Designing a nanobody against a Stormageddonvirus helix-turn-helix protein

The starting design is a 126-residue nanobody with no reliably predicted position on its target, a helix-turn-helix DNA binding domain protein from Stormageddonvirus. Nothing here is measured experimentally: structures and binding effects are all computed.

Target sequence: MTTTTEPKKPPRFATGALVAHNLRRLRTETGMSQKDFSDLCHASGLAWSPARMSNAETNAVPVNAIHELVALRDLLSKLLDRHVSLDEFFEPVPDGEPDLA

Starting design: QVQLQESGGGLVQAGGSLRLSCAASERTSRIVAYGWFRQGPGKEREFAAAILWYEGKTYYADSVKGRFTISRDNDKNTVYLQMNSLKPDDTAVYYCAAGGVEALSNYDRESKYDYWGQGTQVTVSS

In silico complex, binder last:
């Protein structure tokens, strides 16, 4: 089985996979590396290591607390200079985009 | 502790150009915004320009828009202010400032910047 034959459907609807994908997308929009972003999370009261950040973006350790999502949303809103809604963490992954794994 | 050092100020004729530099003593991920503020004779210190370090987005006061350009050199931990078409009203002490997350939403508010340089004088003669 090559990457070109892999089915895409089930991971697109799993809540954890959506959050992981959209967190990575939003962080990437800021231009910050996982390390720099996690360091800024520390300064903003969210005690995430670079490893925790990586595990969240790959869905290896899902984001599982509402207060974490709110803290990430607030920080992303400031970094992107726009309103980021919590709903953006659950936006569907467009067809053809690579899986998070 | 981050220290900021401005340079490049001086005397220039109206219509001329100057480039200010602000060298930061170290890079820290807690600093995500840099700004230039200026204080003319007998005036309050006012916002001139800001840059969001990672995204690169820039902001300008209306009085300098189109004439001033803020930029950065990541390798040198340095922020620049290119000032073109200078006017006598641009005469001021120019201060570099650096701030964290609170400065991102408030890039034009000096109270939100944590680190400040000593200032460099720019004098524009008519």
């Amino acid at each position: 089985m090559t990457t070109t034959t892999e089915p895409k459907k089930p991971p697109r609807f799993a809540t954890g996979a959506l959050v992981a994908h959209n967190l990575r997308r939003l962080r990437t929009e800021t231009g910050m590396s996982q390390k720099d972003f996690s360091d800024l999370c520390h300064a903003s009261g969210l005690a995430w290591s670079p490893a925790r950040m990586s595990n969240a973006e790959t869905n290896a350790v899902p984001v599982n607390a509402i207060h974490e999502l709110v803290a990430l949303r607030d920080l992303l809103s400031k970094l992107l200079d726009r309103h980021v809604s919590l709903d953006e963490f659950f936006e569907p992954v467009p067809d053809g985009e690579p899986d998070l794994a | 502790q981050v220290q900021l050092q401005e340079s490049g100020g001086g005397l220039v004729q109206a219509g001329g150009s100057l480039r200010l530099s602000c060298a930061a003593s170290e890079r820290t991920s807690r600093i995500v915004a840099y700004g230039w503020f200026r204080q003319g004779p007998g005036k309050e210190r006012e916002f001139a320009a800001a840059i969001l370090w990672y995204e690169g987005k820039t902001y300008y006061a209306d009085s300098v828009k189109g004439r001033f350009t803020i930029s950065r050199d990541n390798d040198k931990n340095t922020v620049y202010l290119q000032m073109n078409s200078l006017k006598p009203d641009d005469t001021a002490v120019y201060y570099c400032a650096a701030g964290g997350v609170e400065a991102l939403s408030n890039y034009d508010r000096e109270s939100k910047y944590d680190y400040w340089g000593q200032g460099t004088q720019v004098t524009v003669s008519s």

Numbering is sequential along each chain and follows no antibody scheme. Each trial mutates the template, meaning the best binder so far, initially the starting design.

1. What follows from p.Tyr54Arg in CDR2 and p.Leu104Asn in CDR3? Predicted binding is weaker, and the template stays. An aromatic ring and a hydrophobic side chain give way to more polar groups, but neither design has a dependable pose from which to read a cause.

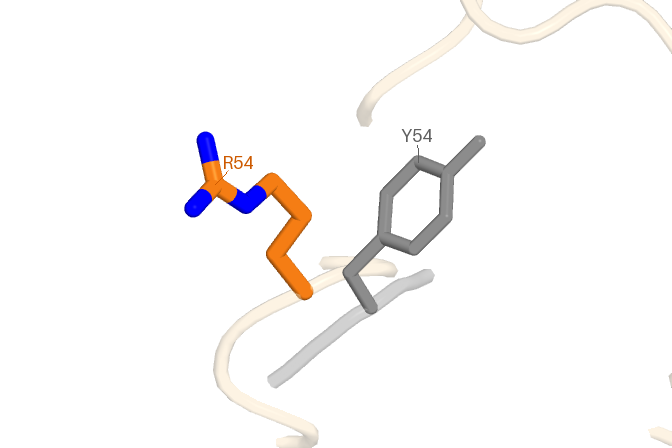
Close-up of p.Tyr54Arg with the old binder laid onto the new pose, the old side chain gray and the new orange; target residues, blue in other close-ups, are too distant to draw. The close-ups each come from a single predicted structure, whose polar contacts are dashed; only those that persist from model to model count as bonds in the text.

2. What if the same positions stay hydrophobic, with p.Tyr54Trp and p.Leu104Val? The pair underperforms in silico and is dropped. The ring grows and the aliphatic side chain shortens, yet the binder's placement remains too uncertain to interpret.

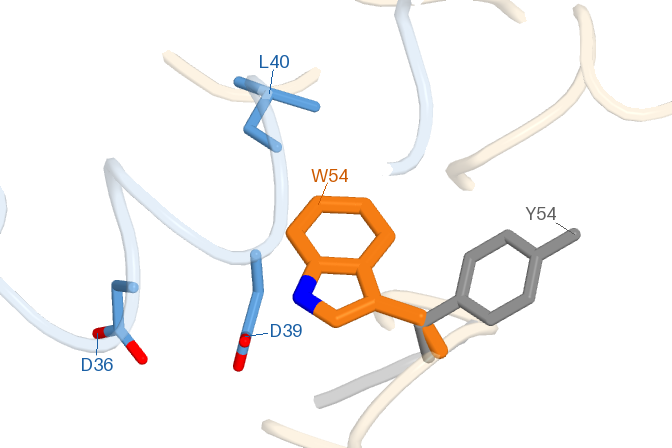
The p.Tyr54Trp site with target Asp36, Asp39 and Leu40, the old binder overlaid on the new pose.

3. How does CDR3 respond to p.Gly100Leu and p.Leu104Gly? The exchange is computed to be unfavorable. It relocates both bulk and backbone flexibility within the loop, without yielding trustworthy contacts to explain the result.

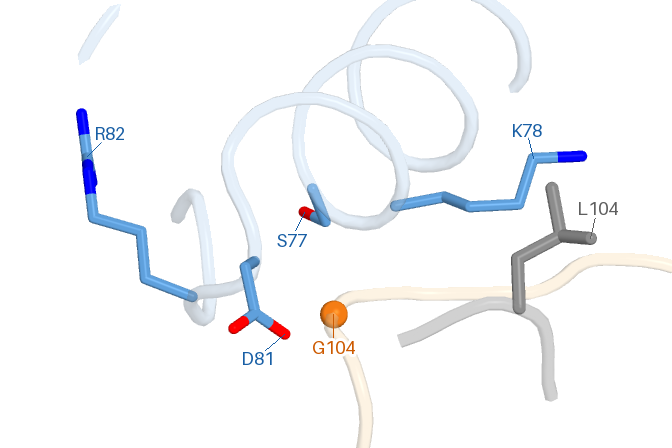
The p.Leu104Gly site with target Ser77, Lys78, Asp81 and Arg82, the old binder overlaid on the new pose.

4. What does p.Tyr54Phe do alone? It is predicted to be damaging. Only a hydroxyl is removed, but with the pose unsettled, no target partner can be assigned to it.

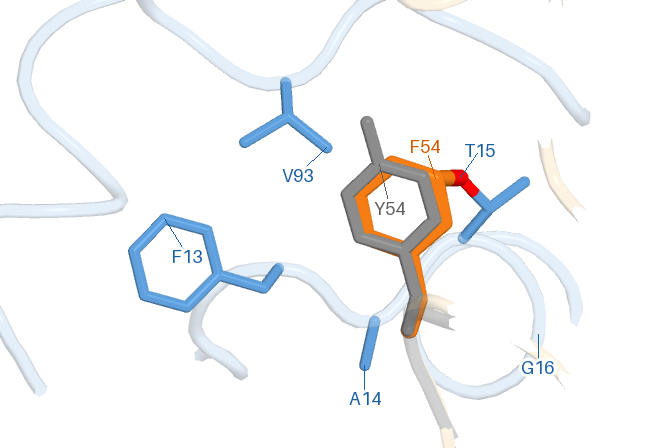
The p.Tyr54Phe site with target Phe13 to Gly16 and Val93, the old binder overlaid on the new pose.

5. How does p.Tyr54Arg fare alongside p.Ser105Phe in CDR3? Predicted binding is weaker, so the starting design remains the template. The added charge and CDR3 ring produce no convincing placement, leaving the cause unknown.

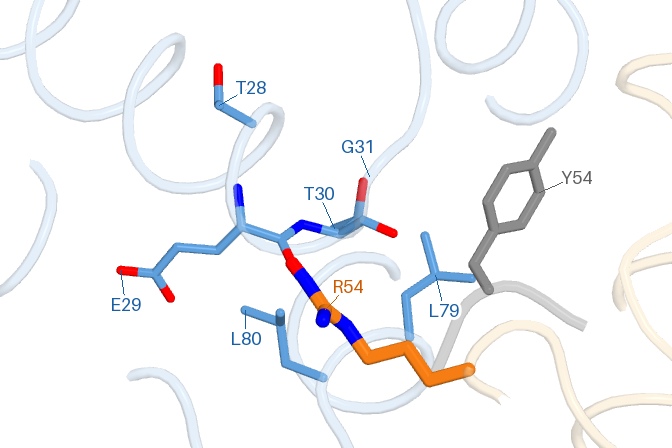
The p.Tyr54Arg site with target Thr28 to Gly31, Leu79 and Leu80, the old binder overlaid on the new pose.

6. What happens with p.Leu52Lys and p.Glu55Phe, both in CDR2? The pair outperforms the template in silico and is carried forward. A credible pose emerges: binder Lys52 packs against target Asp81, forms a salt bridge with it, and hydrogen-bonds to the backbone of target Lys78. Binder Phe55 rests on target Leu80. A positive charge beside an acid and a ring beside a leucine both seem well matched, though their contributions cannot be separated here.

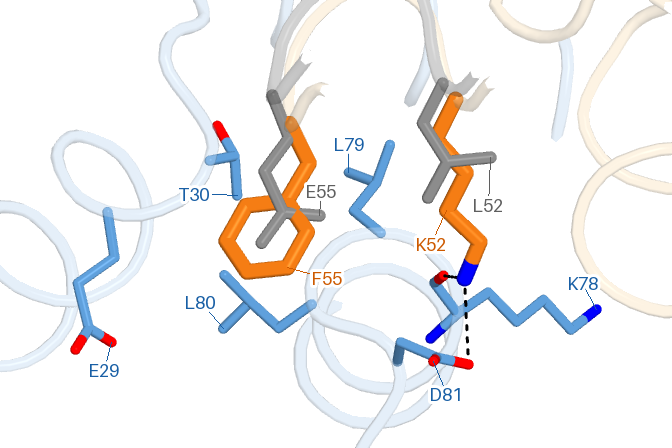
Mutations p.Leu52Lys and p.Glu55Phe with target Glu29, Thr30 and Lys78 to Asp81.

7. What comes of altering the neighboring CDR2 rings with p.Tyr54Phe and p.Phe55Trp? The combination is computed to be unfavorable. In the template, binder Tyr54 lies against target Met32 and hydrogen-bonds to target Asp36, while binder Phe55 meets target Leu80. The mutant can no longer be placed reliably, perhaps because of the missing hydroxyl, the larger ring, or both.

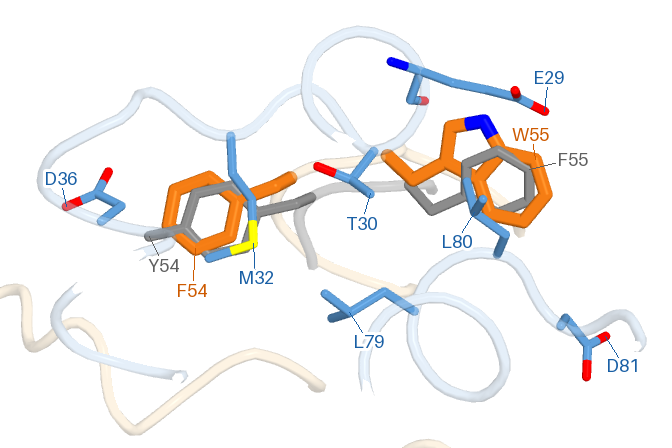
Mutations p.Tyr54Phe and p.Phe55Trp with target residues including Met32, Asp36 and Leu80.

8. How does p.Arg30Ile in CDR1 compare? Predicted binding is stronger, making this the template. Both side chains contact target Ala43, and new packing appears between binder Ser29 and target Asp39 and between binder Tyr54 and target Gly31. A compact hydrophobic residue plausibly suits this nonpolar spot on the helix better than a long, charged one.

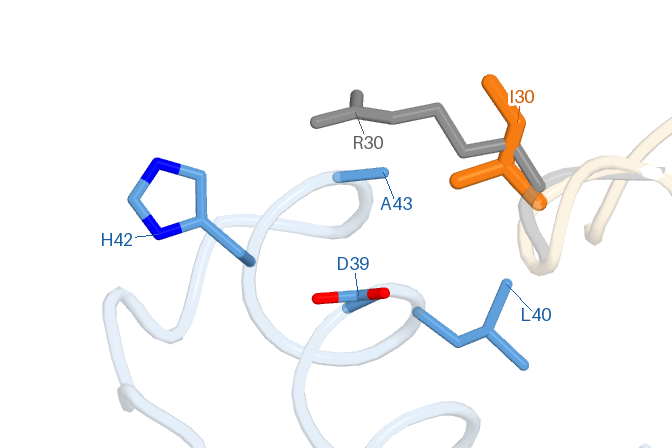
Mutation p.Arg30Ile with target Asp39, Leu40, His42 and Ala43.

9. What is the effect of p.Lys57Ser in CDR2? It is predicted to be advantageous and is kept. Serine gives up the lysine's salt bridge to target Asp81 but still packs there, and binder Phe55 now reaches that aspartate too. With binder Lys52 already supplying a positive charge, room around the acid may matter more than another salt bridge.

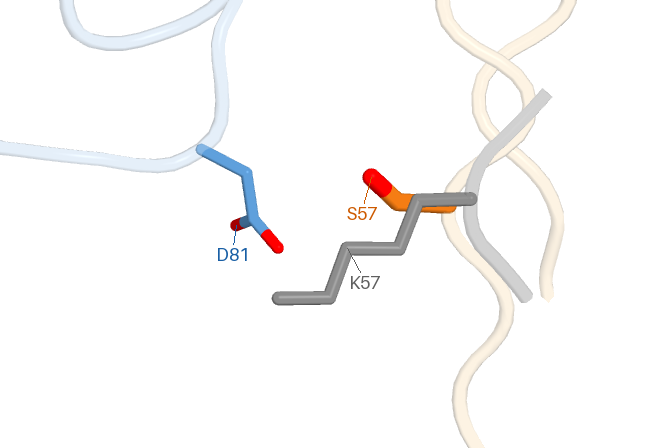
Mutation p.Lys57Ser with target Asp81.

10. What results from p.Phe55Ala with p.Ser105Gly? The design underperforms in silico. Where the binder's ring lies against target Leu80 and Asp81, alanine only grazes target Leu79. Glycine loses the serine's faint touch on target Lys78, and binder Tyr59 stops packing against target Asp81. Lost aromatic surface is a likely cause, although a more flexible CDR3 could contribute.

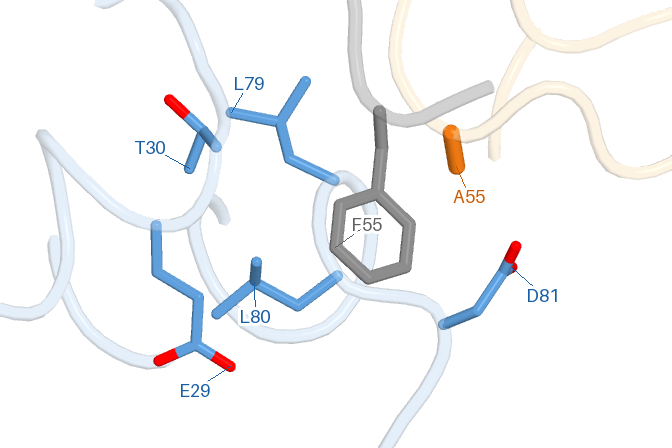
Mutation p.Phe55Ala with target Glu29, Thr30 and Leu79 to Asp81.

11. How do p.Ser57Arg and p.Leu104Ile perform together? Predicted binding is weaker. Arginine forms a salt bridge with target Asp81, and isoleucine keeps the leucine's contacts with target Lys78 and Leu79. However, packing is lost between binder Phe55 and target Asp81 and between binder Val101 and target Lys78. This fits crowding by a long residue at binder position 57, though the branched isoleucine may share responsibility.

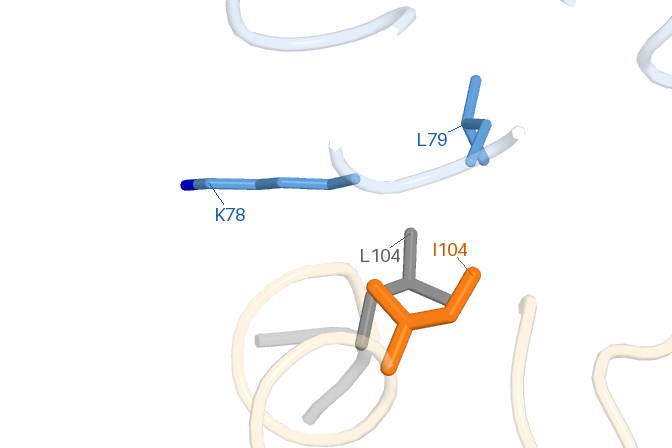
Mutation p.Leu104Ile with target Lys78 and Leu79.

12. What about p.Ser29Thr in CDR1 with p.Tyr59Asn in CDR2? The pair is predicted to be damaging. Threonine stays against target Asp36 but loses the serine's packing and hydrogen bond with target Asp39. Asparagine, probably too short, keeps neither the tyrosine's packing nor its hydrogen bond with target Asp81. Either loss could matter, as polar groups need suitable reach and orientation.

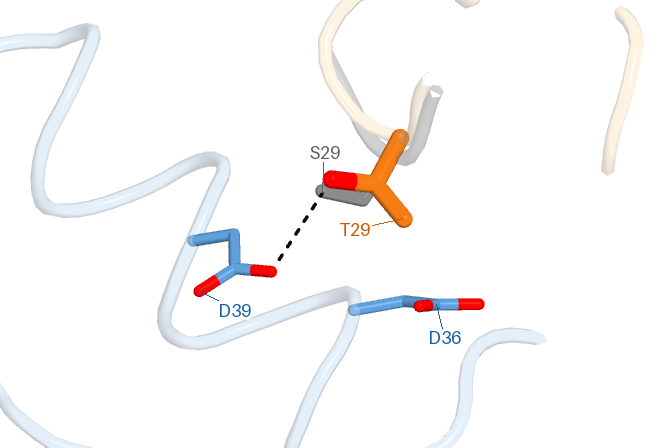
Mutation p.Ser29Thr with target Asp36 and Asp39.

13. Where does p.Tyr54Gln lead? Predicted binding is much weaker. The binder's tyrosine spans target Gly31, Met32 and Asp36 and hydrogen-bonds to the last, whereas glutamine retains only the methionine contact. Binder Lys52 also loses its bond to the target Lys78 backbone, and binder Phe55 and Tyr59 stop packing against target Asp81. The broad, rigid ring therefore seems to help seat the whole of CDR2.

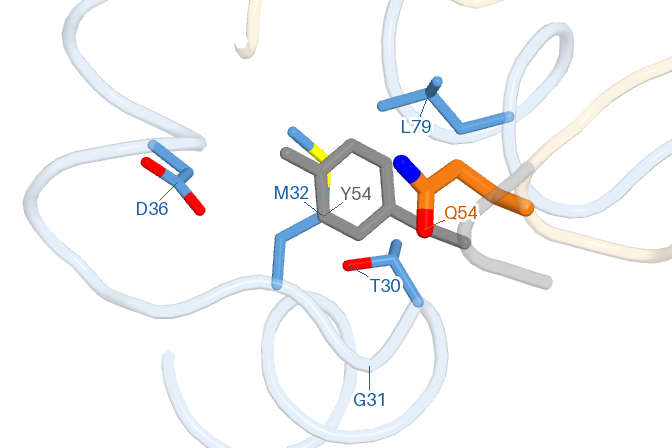
Mutation p.Tyr54Gln with target Thr30 to Met32, Asp36 and Leu79.

14. What does restoring a starting residue through p.Lys52Leu do? The reversion is computed to be unfavorable. Leucine touches target Asp81 but can form neither the salt bridge to it nor the hydrogen bond to the target Lys78 backbone. Binder Tyr59 also loses its packing against that aspartate. This isolates a contribution from the lysine, most likely through its charged amino group.

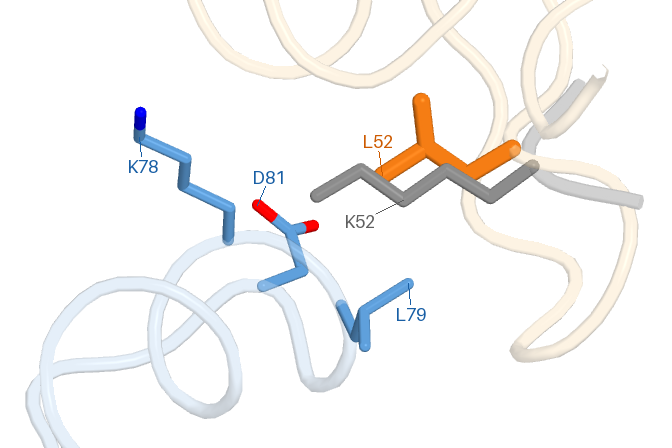
Mutation p.Lys52Leu with target Lys78, Leu79 and Asp81.

15. How does p.Val32Phe in CDR1 combine with p.Phe55Thr? The design underperforms in silico by a wide margin. Binder Phe32 keeps the valine's contact with target Leu40 and adds target Ala43, while binder Thr55 meets target Thr30 instead of Leu80 and Asp81. Binder Val101 trades target Leu75 for Ala43 and Ser44, and target Asp36 loses packing from binder Ser29 and its hydrogen bond with binder Tyr54. The new contacts apparently cannot repay this rearrangement, which either mutation might drive.

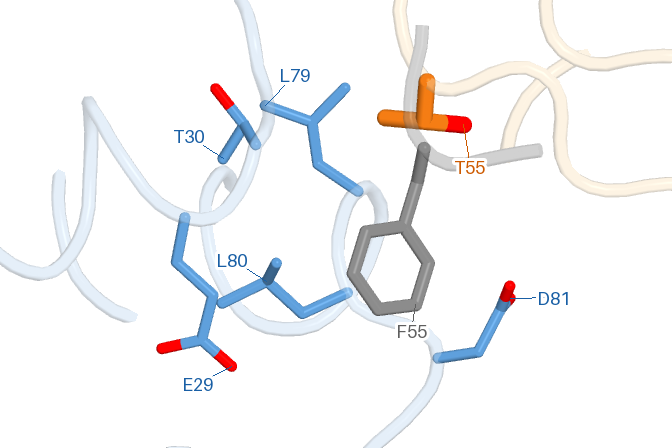
Mutation p.Phe55Thr with target Glu29, Thr30 and Leu79 to Asp81.

16. What do p.Leu104Ala and p.Ser105Pro bring to CDR3? They are computed to be favorable and enter the template. Alanine only brushes target Lys78, giving up the leucine's packing there and on target Leu79, while proline sits against that lysine more fully than serine does. Binder Val32 now reaches target Leu79, binder Lys52 hydrogen-bonds to the target Leu80 backbone, and target Asp36 switches its hydrogen bond from binder Tyr54 to binder Ser29. Less bulk and a stiffer loop may let the binder settle better, but neither mutation is tested alone.

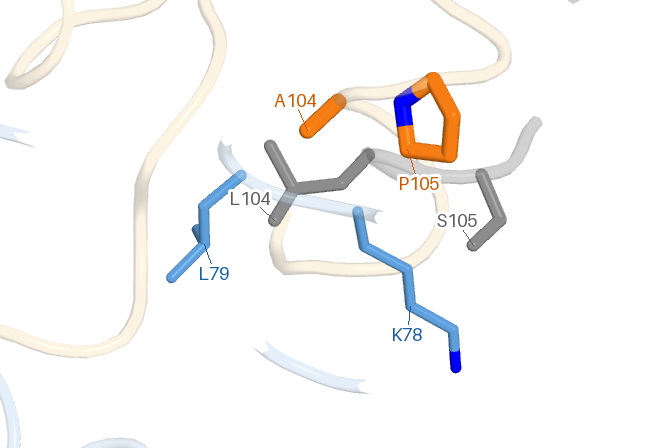
Mutations p.Leu104Ala and p.Ser105Pro with target Lys78 and Leu79.

17. How does this template respond to p.Ser57Tyr? The mutation is predicted to be severely damaging. The serine hydrogen-bonds to target Asp81, which the tyrosine scarcely contacts. Binder Lys52 and Phe55 lose their hydrogen bonds to the backbones of target Leu80 and Thr30, respectively, and binder Val32 leaves target Leu40. Such scattered losses suggest that the ring cannot fit without displacing the binder.

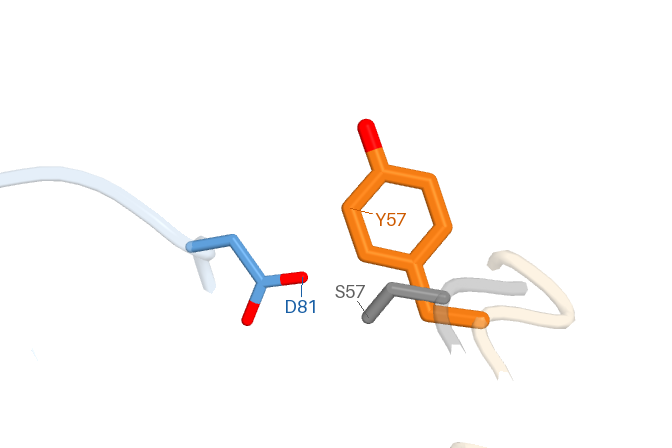
Mutation p.Ser57Tyr with target Asp81.

18. What happens when p.Ser57Lys returns the original residue? Predicted binding is weaker, and serine stays. Its hydrogen bond to target Asp81 gives way to a glancing contact in the mutant. Binder Lys52 loses its bond to the target Leu80 backbone, and binder Phe55 comes off target Glu29 and Thr30. Across serine, lysine, arginine and tyrosine, small size appears more useful here than positive charge.

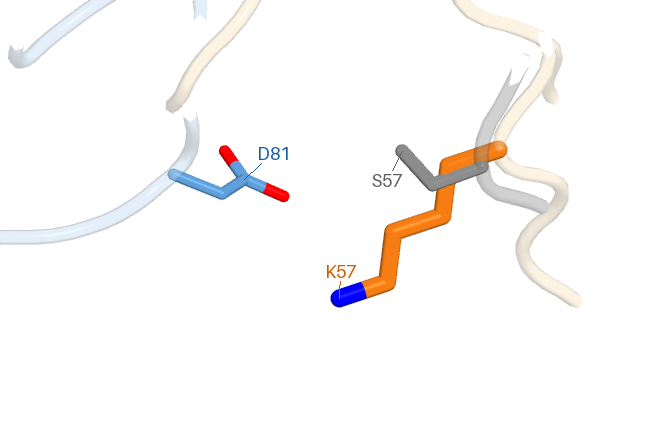
Mutation p.Ser57Lys with target Asp81.

The best design overall comes from trial 16 and carries p.Arg30Ile, p.Leu52Lys, p.Glu55Phe, p.Lys57Ser, p.Leu104Ala and p.Ser105Pro. It far outperforms the starting design in silico and has a confidently predicted interface.

Final design: QVQLQESGGGLVQAGGSLRLSCAASERTSIIVAYGWFRQGPGKEREFAAAIKWYFGSTYYADSVKGRFTISRDNDKNTVYLQMNSLKPDDTAVYYCAAGGVEAAPNYDRESKYDYWGQGTQVTVSS

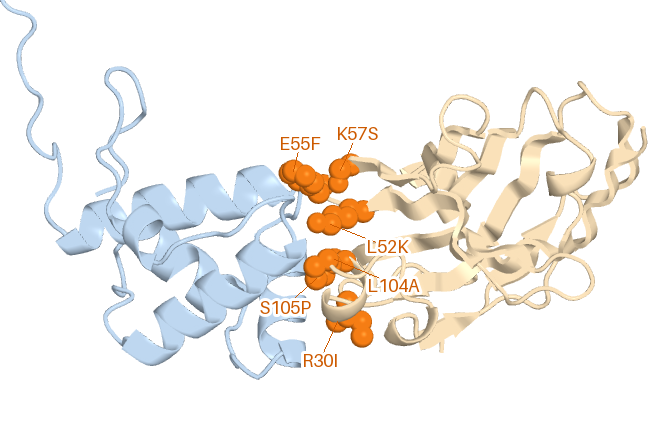
The whole final complex, target pale blue and binder pale orange, with side chains that differ from the start as orange spheres.

Around the target's Leu80 and Asp81 loop, the predictions favor a CDR2 with a positive charge at Lys52, a small hydrogen-bonding residue at Ser57 and a longer-reaching hydroxyl at Tyr59. They also favor aromatic rings: binder Phe55 spans that loop and target Glu29 and Thr30, while binder Tyr54 covers target Gly31, Met32 and Asp36.

Along the target's helices, the favored design places a small polar Ser29 against target Asp36 and Asp39, and hydrophobic Ile30, Val32 and Val101 over the patch formed by target Leu40, Leu75 and Leu79. Target Lys78 takes a salt bridge from binder Glu102 and packing from binder Pro105, which is favored together with the small Ala104.

The predictions argue against long or bulky side chains at binder position 57, trading the charge at 52 for a hydrophobic group, and removing the ring at 54. Paired mutations suggest the same caution about the ring at 55. An added salt bridge or contact need not improve predicted binding when the rest of the interface loosens around it.